Side-chain substitutions in a minibinder against a LAGLIDADG domain protein

The target was a homing endonuclease LAGLIDADG domain-containing protein from Alphaproteobacteria.

Target sequence: MDTGVIFWHRADERAFFEWLERISCVESVKGEGQRGLVVRLKRRPGQDDLRQFLALAHRYGLEMSKFAKFETNANRDWFRDPKMFWYKQVFGGASSTN

Starting binder sequence: NNNKYTSLQLPGMSKDSPKIYSKEERISHLKEYRKRIKKFLKYAKKNFGTEDGKWYKRKVKQESRILKKVEKLLKKVQKELAAEQ

Co-folded model of the target and the binder:
Amino acid sequence: MDTGVIFWHRADERAFFEWLERISCVESVKGEGQRGLVVRLKRRPGQDDLRQFLALAHRYGLEMSKFAKFETNANRDWFRDPKMFWYKQVFGGASSTN
Amino acid sequence: NNNKYTSLQLPGMSKDSPKIYSKEERISHLKEYRKRIKKFLKYAKKNFGTEDGKWYKRKVKQESRILKKVEKLLKKVQKELAAEQ
């Protein structure tokens, strides 16, 4: 279930988009109507980029399972660490048996 | 395959849940989202007279449309769950 973000003040909405647009790997952010966003990336997220996406998604209550596609052999050790705040939200649904 | 263009689709209204949630979990999330939207609508309407009143009026229009979609989706998932039982 995708859950849309509710901004309680115009400044909150500004802060959200300013953060998203300042993530180093982000090329553009486009609205797709009805609270949908398409975030275009100019490269794969680096470790800091991905951590920013995870923190932003966690803070604003965004659906996080779609971040699983950014797993690589290089980032697996920290990205799939079960102790991380994002682990269940990113990987939990695939693991009804793990 | 080098991805020069990669998109990350942030949350919006979706007719289908991600497969990581049971139908019971989806219903619970939709009910919580409905509750949050209703709380926001009540608050935002009280702010139409503030300096951000135009922004709040736009958000009320947007969130009211989303609320209707959430209620429709909630009914759909509840019907699907009942059909499985």
């Amino acid at each position: 279930m995708d859950t849309g973000v509710i901004f309680w003040h115009r400044a909150d909405e500004r802060a959200f988009f300013e953060w998203l647009e300042r993530i180093s790997c982000v090329e553009s952010v486009k609205g797709e109507g009805q609270r949908g966003l398409v975030v275009r990336l100019k490269r794969r997220p680096g470790q800091d980029d991905l951590r920013q996406f995870l923190a932003l998604a966690h803070r604003y209550g965004l659906e996080m399972s779609k971040f699983a596609k950014f797993e690589t052999n290089a980032n697996r050790d920290w990205f799939r660490d079960p102790k991380m705040f994002w682990y269940k939200q990113v990987f939990g649904g695939a693991s009804s048996t793990n | 395959n080098n991805n020069k263009y990669t998109s990350l689709q942030l949350p919006g209204m979706s007719k289908d849940s991600p497969k990581i949630y049971s139908k019971e979990e989806r219903i619970s999330h939709l009910k919580e989202y409905r509750k949050r939207i209703k709380k926001f609508l009540k608050y935002a309407k009280k702010n139409f007279g503030t300096e951000d009143g135009k922004w709040y009026k736009r958000k009320v229009k947007q969130e009211s449309r989303i609320l209707k979609k959430v209620e429709k989706l909630l009914k759909k998932v509840q019907k699907e769950l009942a059909a499985e039982q």

All structures and outcomes here came from computational modelling and scoring of the interface, not from experiments.

The first candidate, Trp55Gln in the binder's second helix, was far inferior by the score to the starting sequence. The tryptophan had lain against target residues Phe7, Trp8, His9, Arg10 and Glu13 and hydrogen-bonded to Glu13. With glutamine, the binder could not be placed reliably. Glutamine can donate a hydrogen bond, but probably could not replace the broad indole surface.

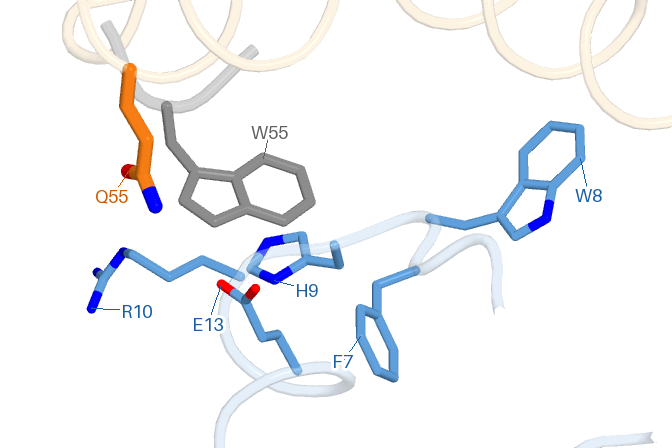
Trp55Gln laid onto the earlier pose, with the old side chain gray, the new one orange, and target Phe7, Trp8, His9, Arg10 and Glu13 blue. These views use one predicted model apiece and draw its polar contacts as dashes; the description keeps to bonds found in a majority of the models.

The loop substitutions Ser17Tyr/Asp52Gln left the score about unchanged. Binder Asp52 had formed a salt bridge with target Arg10 and a hydrogen bond with His9, whereas glutamine only grazed target Asp48 in a shifted pose. Tyr17, unlike the serine, engaged target Phe7 and Trp8. Gains and losses may have cancelled, and the parent sequence, the best so far, was retained.

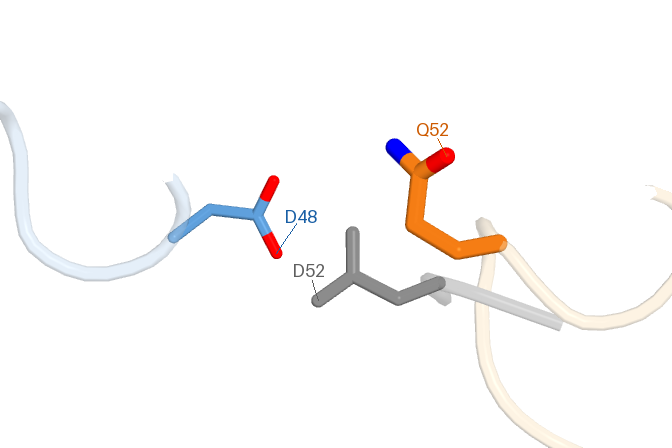
Asp52Gln near target Asp48, with the old binder laid onto the new pose.

Trp55Asp was computed to be strongly unfavorable. Again, no dependable binding arrangement emerged. Aspartate might be repelled by target Glu13, but neutral glutamine had also fared badly, so losing the large aromatic ring was the simpler explanation for both.

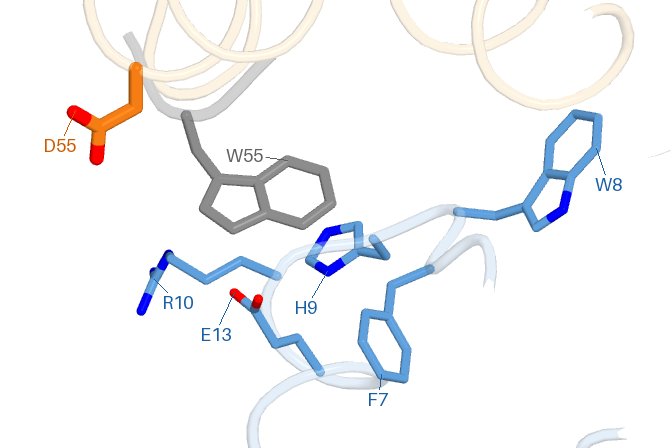
Trp55Asp laid onto the earlier pose beside target Phe7, Trp8, His9, Arg10 and Glu13.

Glu63His, in the binder's second helix, was superior by the score and entered the parent sequence. A salt bridge with target Arg35 gave way to packing against target Ile6, a nonpolar neighbor better suited to a ring than to a carboxylate. The pose also moved, and the binder's strand slid by two residues: Lys4 replaced Thr6 as the backbone partner of target Leu41, while Leu8 switched from target Val39 to Leu37. Either the local packing or this new register could have supplied the gain.

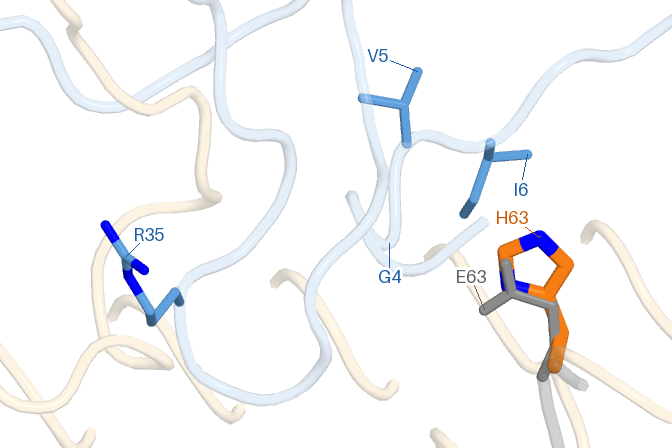
Glu63His with target Gly4, Val5, Ile6 and Arg35.

Leu8Tyr, on the binder's strand, made no appreciable difference and was not kept. Tyrosine preserved the backbone bond to target Leu37 and packing against Leu37, Val39, Leu62 and Phe67, but lost contact with target Leu20. This hydrophobic patch apparently accepted a larger side chain without rewarding it.

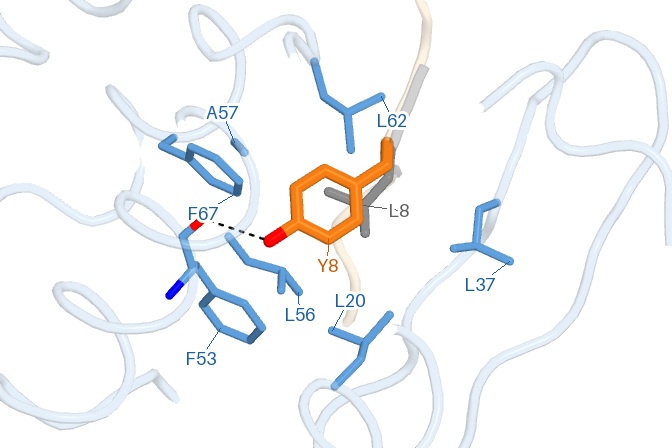
Leu8Tyr among target Leu20, Leu37, Phe53, Leu62 and Phe67.

Asp16Glu scored level with the parent sequence, which stayed in place. The loop aspartate had formed a salt bridge with target Lys66, which the longer glutamate hardly contacted. New contacts elsewhere, including a hydrogen bond from binder Ser7 to that lysine, may have compensated.

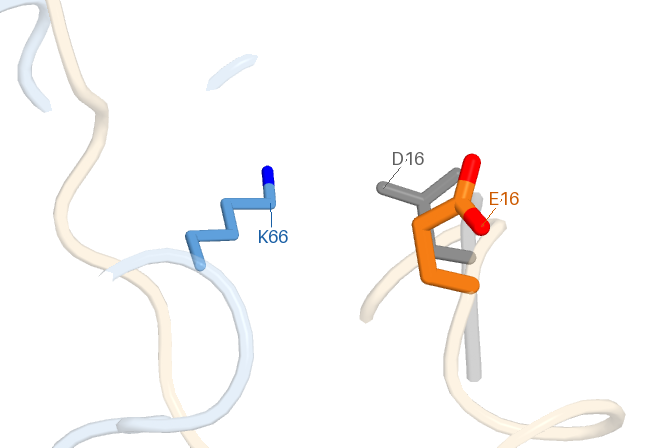
Asp16Glu beside target Lys66.

His63Phe was computed to be favorable and was carried forward. Histidine had rested on target Ile6 alone, while phenylalanine covered Gly4 and Val5 as well. A nonpolar ring plausibly suited that stretch, although the benefit may have been indirect, since binder Asn3, Leu10 and Ser14 also gained contacts.

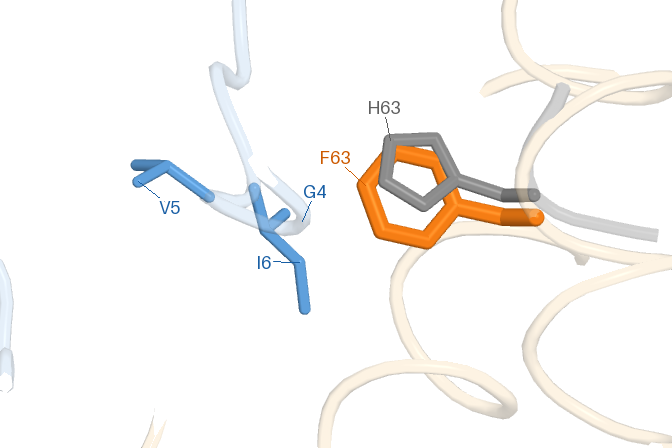
His63Phe with target Gly4, Val5 and Ile6.

Ile20Asn, in a binder loop, proved inferior by the score. Isoleucine had leaned on target Ser65; asparagine instead hydrogen-bonded to the backbone of target Gly92. The pose shifted and the strand returned to its starting register, suggesting that the new bond did not repay the wider rearrangement.

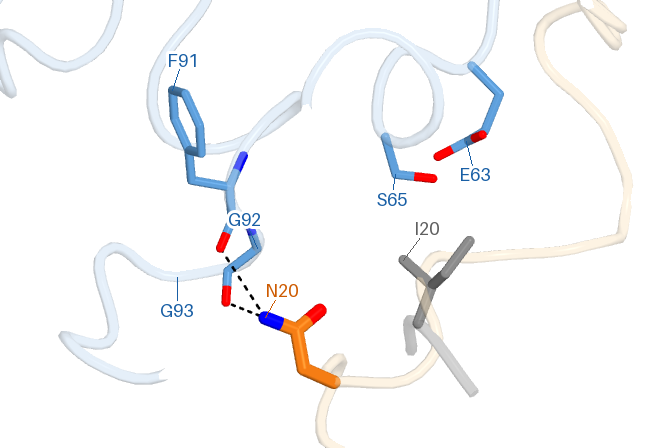
Ile20Asn with target Glu63, Ser65, Phe91, Gly92 and Gly93.

Ile37Val/Lys59Gln, one substitution in each helix, was computed to be unfavorable. Binder position 37 only brushed target Ile6 with either side chain. Lys59 had made a salt bridge with target Glu13, and the uncharged glutamine found no stable partner. The lost charge pair was the likelier cause, though neither substitution was tested alone.

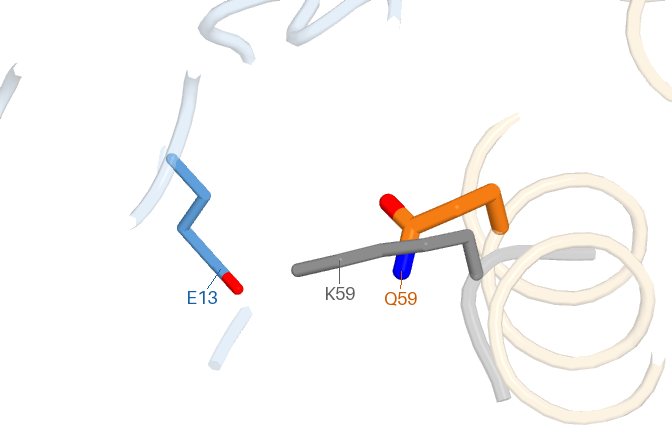
Lys59Gln near target Glu13.

With Tyr33His, in the first helix, the candidate was inferior by the score. Tyrosine had hydrogen-bonded to the backbone of target Gly4 and packed against target Ile6. Histidine held neither contact, presumably because it was too short, and the strand again slipped back to its starting register.

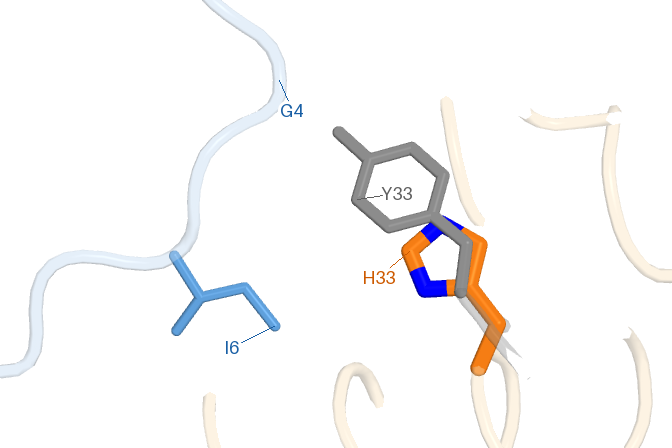
Tyr33His with target Gly4 and Ile6.

Thr6Ile/Val60Tyr came out about even with the parent sequence and was set aside. On the strand, threonine had packed against target Val39 and Phe70. Isoleucine kept the backbone bond to Val39 and nestled among target Leu41, Phe53, Phe67 and Phe70. Binder position 60, in the second helix, had no lasting target contact before or after. The contacts did not explain why the fuller packing brought no gain.

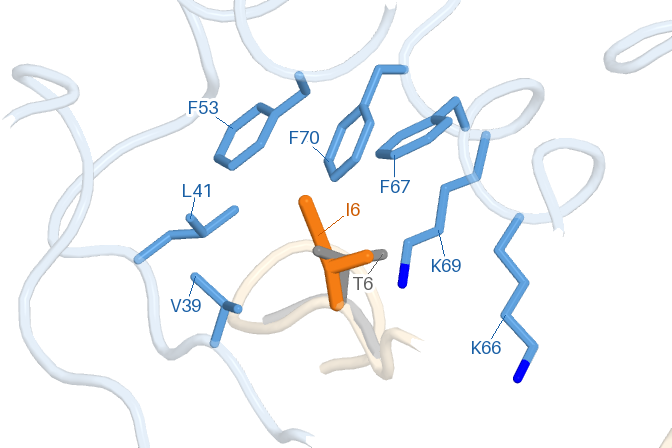
Thr6Ile among target Val39, Leu41, Phe53, Phe67 and Phe70.

Thr6Ile/Leu10Pro was superior by the score, and both substitutions joined the parent sequence. Binder Ile6 occupied the same hydrophobic cluster as in the preceding candidate. In the adjoining loop, Leu10 had packed against target Gly4, Val5 and Leu62, whereas proline made only glancing contacts; nearby, binder Tyr5 gained packing against target Arg35. Proline may have stiffened the loop usefully, or Val60Tyr may previously have masked a benefit of isoleucine. The credit therefore belonged to the pair.

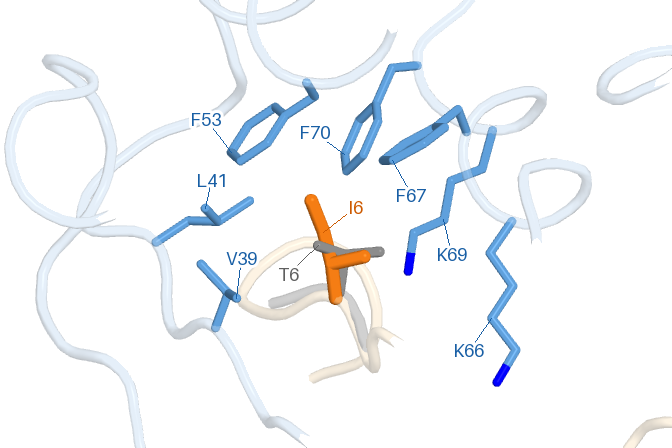
Thr6Ile with target Val39, Leu41, Phe53, Lys66, Phe67, Lys69 and Phe70.

Tyr21Phe/Lys39Glu was computed to be neutral and was not adopted. Removing the hydroxyl at binder loop position 21 cost a hydrogen bond to target Glu63 but preserved the ring's packing there. In the first helix, glutamate gave up most of the contact Lys39 had made with target Trp8. Neither lost interaction appeared essential.

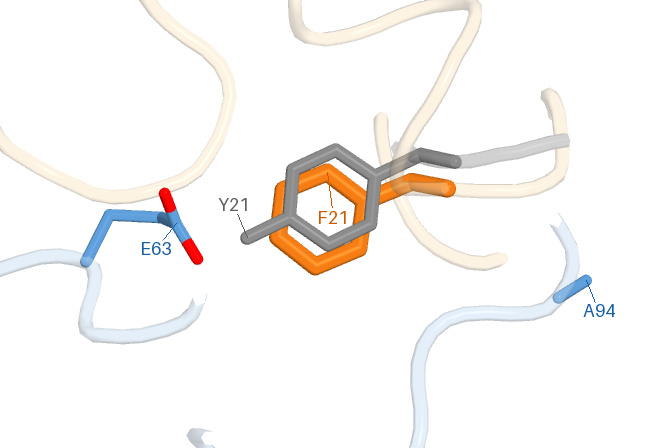
Tyr21Phe near target Glu63 and Ala94.

The score hardly moved with Asp16Gln/Tyr43Phe, so the parent sequence stood. Glutamine lost the salt bridge to target Lys66, as glutamate had, again suggesting that this bridge was dispensable. In the first helix, Phe43 lay against target Trp8 just as tyrosine had, so the ring seemed sufficient.

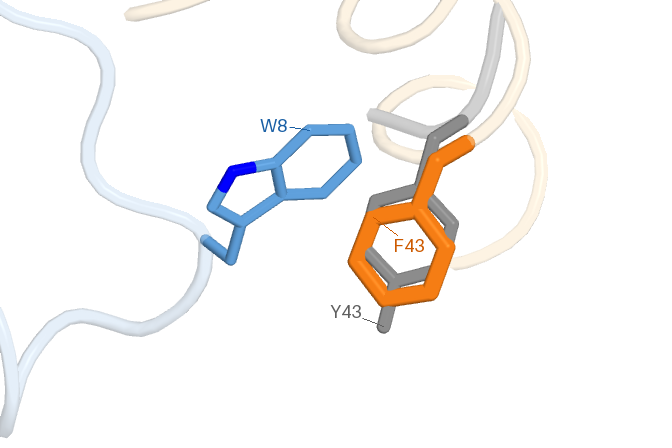
Tyr43Phe beside target Trp8.

Tyr21Glu was neither superior nor inferior by the score and was left behind. The hydrogen bond and packing with target Glu63 both disappeared, as might be expected between two acidic residues. Binder Ile20 picked up packing against that glutamate, which hinted at an adaptable loop.

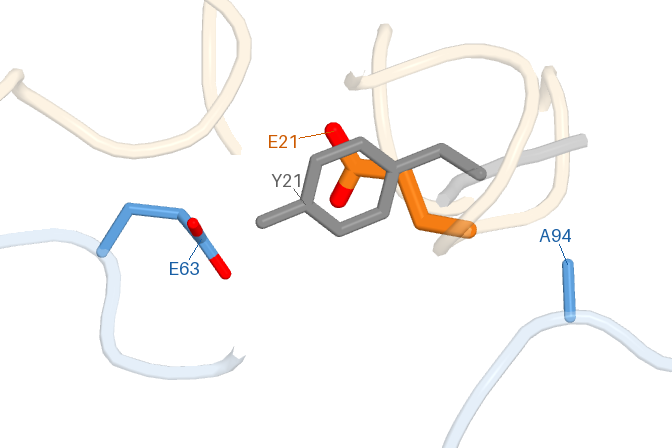
Tyr21Glu with target Glu63 and Ala94.

Lys4Gly, just before the binder's strand, had essentially no computed effect and was not retained. The hydrogen bond to target Leu41 ran between backbones, so it survived removal of the side chain, although binder Asn2 lost its bond to target Lys69.

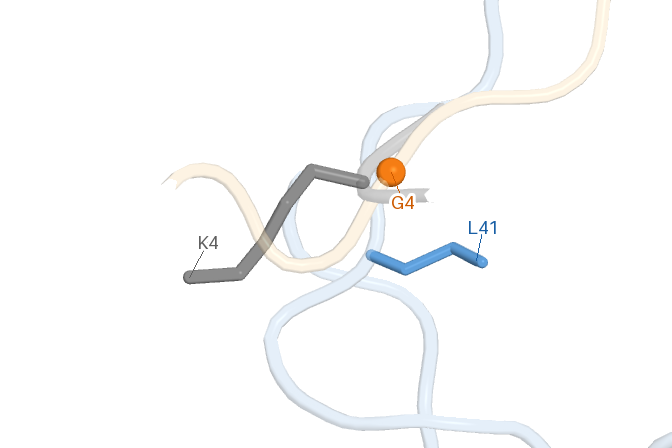
Lys4Gly beside target Leu41.

Phe63Asn scored about the same as the parent sequence, which kept phenylalanine. The ring had covered target Gly4 and Ile6, while asparagine merely skimmed Ile6. Binder Tyr33 gained packing on that isoleucine and may have compensated. In this background, then, binder position 63 did not require an aromatic residue, despite the earlier gains there.

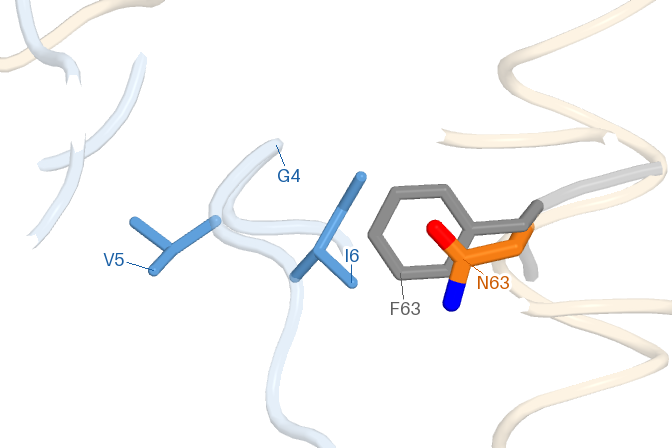
Phe63Asn with target Gly4, Val5 and Ile6.

Asn3Gln, near the binder's amino terminus, was computed to be neutral and was not taken up. The longer amide settled against target Arg44 and Phe70, which asparagine had scarcely reached. Extra contact from a probably flexible end seemed to count for little.

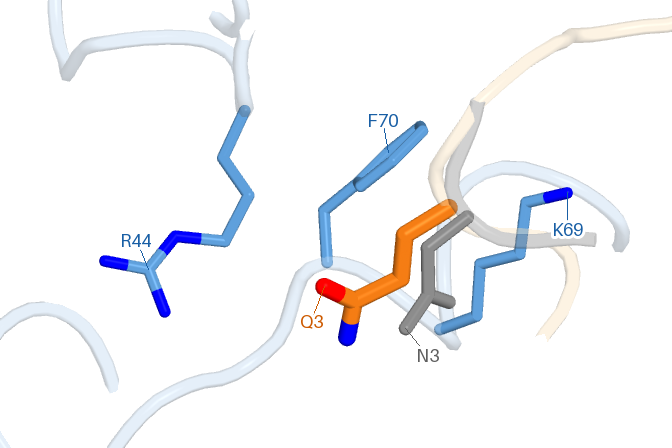
Asn3Gln near target Arg44, Lys69 and Phe70.

The best design overall carried Thr6Ile/Leu10Pro/Glu63Phe. It was far superior by the score to the starting sequence, and its interface was predicted with confidence.

Final binder sequence: NNNKYISLQPPGMSKDSPKIYSKEERISHLKEYRKRIKKFLKYAKKNFGTEDGKWYKRKVKQFSRILKKVEKLLKKVQKELAAEQ

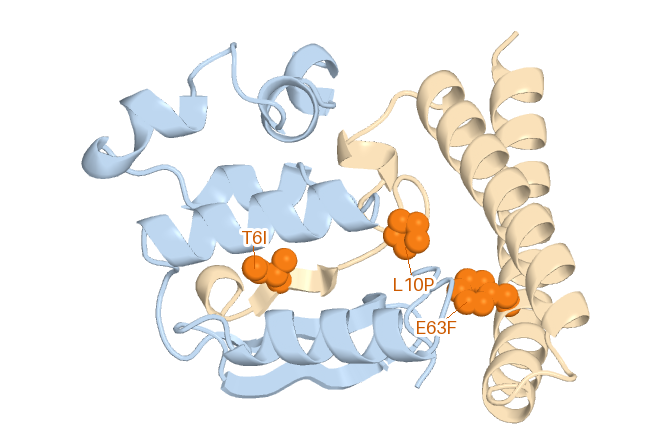
The whole final complex, with the target pale blue, the binder pale orange and the side chains that differ from the start as orange spheres.

Taken together, the predictions favored a binder that gripped two parts of this target. In one, binder positions 4, 6 and 8 paired through their backbones with target Leu41, Val39 and Leu37. Hydrophobic side chains filled the neighboring surface: isoleucine at 6, favored in combination with proline at 10, and leucine or tyrosine at 8. In the other, the binder's helices held the target's amino-terminal segment. Trp55 had the clearest support there, followed by Tyr33 reaching target Gly4 and, less certainly, a positive Lys59 opposite target Glu13. At binder position 63, phenylalanine was preferred to histidine and histidine to glutamate, although asparagine served about as well in the final background.

The predictions argued against smaller polar residues at binder position 55, histidine at 33, asparagine in place of Ile20, and probably loss of the charge at 59. Binder positions 3, 4, 16 and 21 tolerated the substitutions tried, making them the likeliest places to vary the sequence without weakening predicted binding.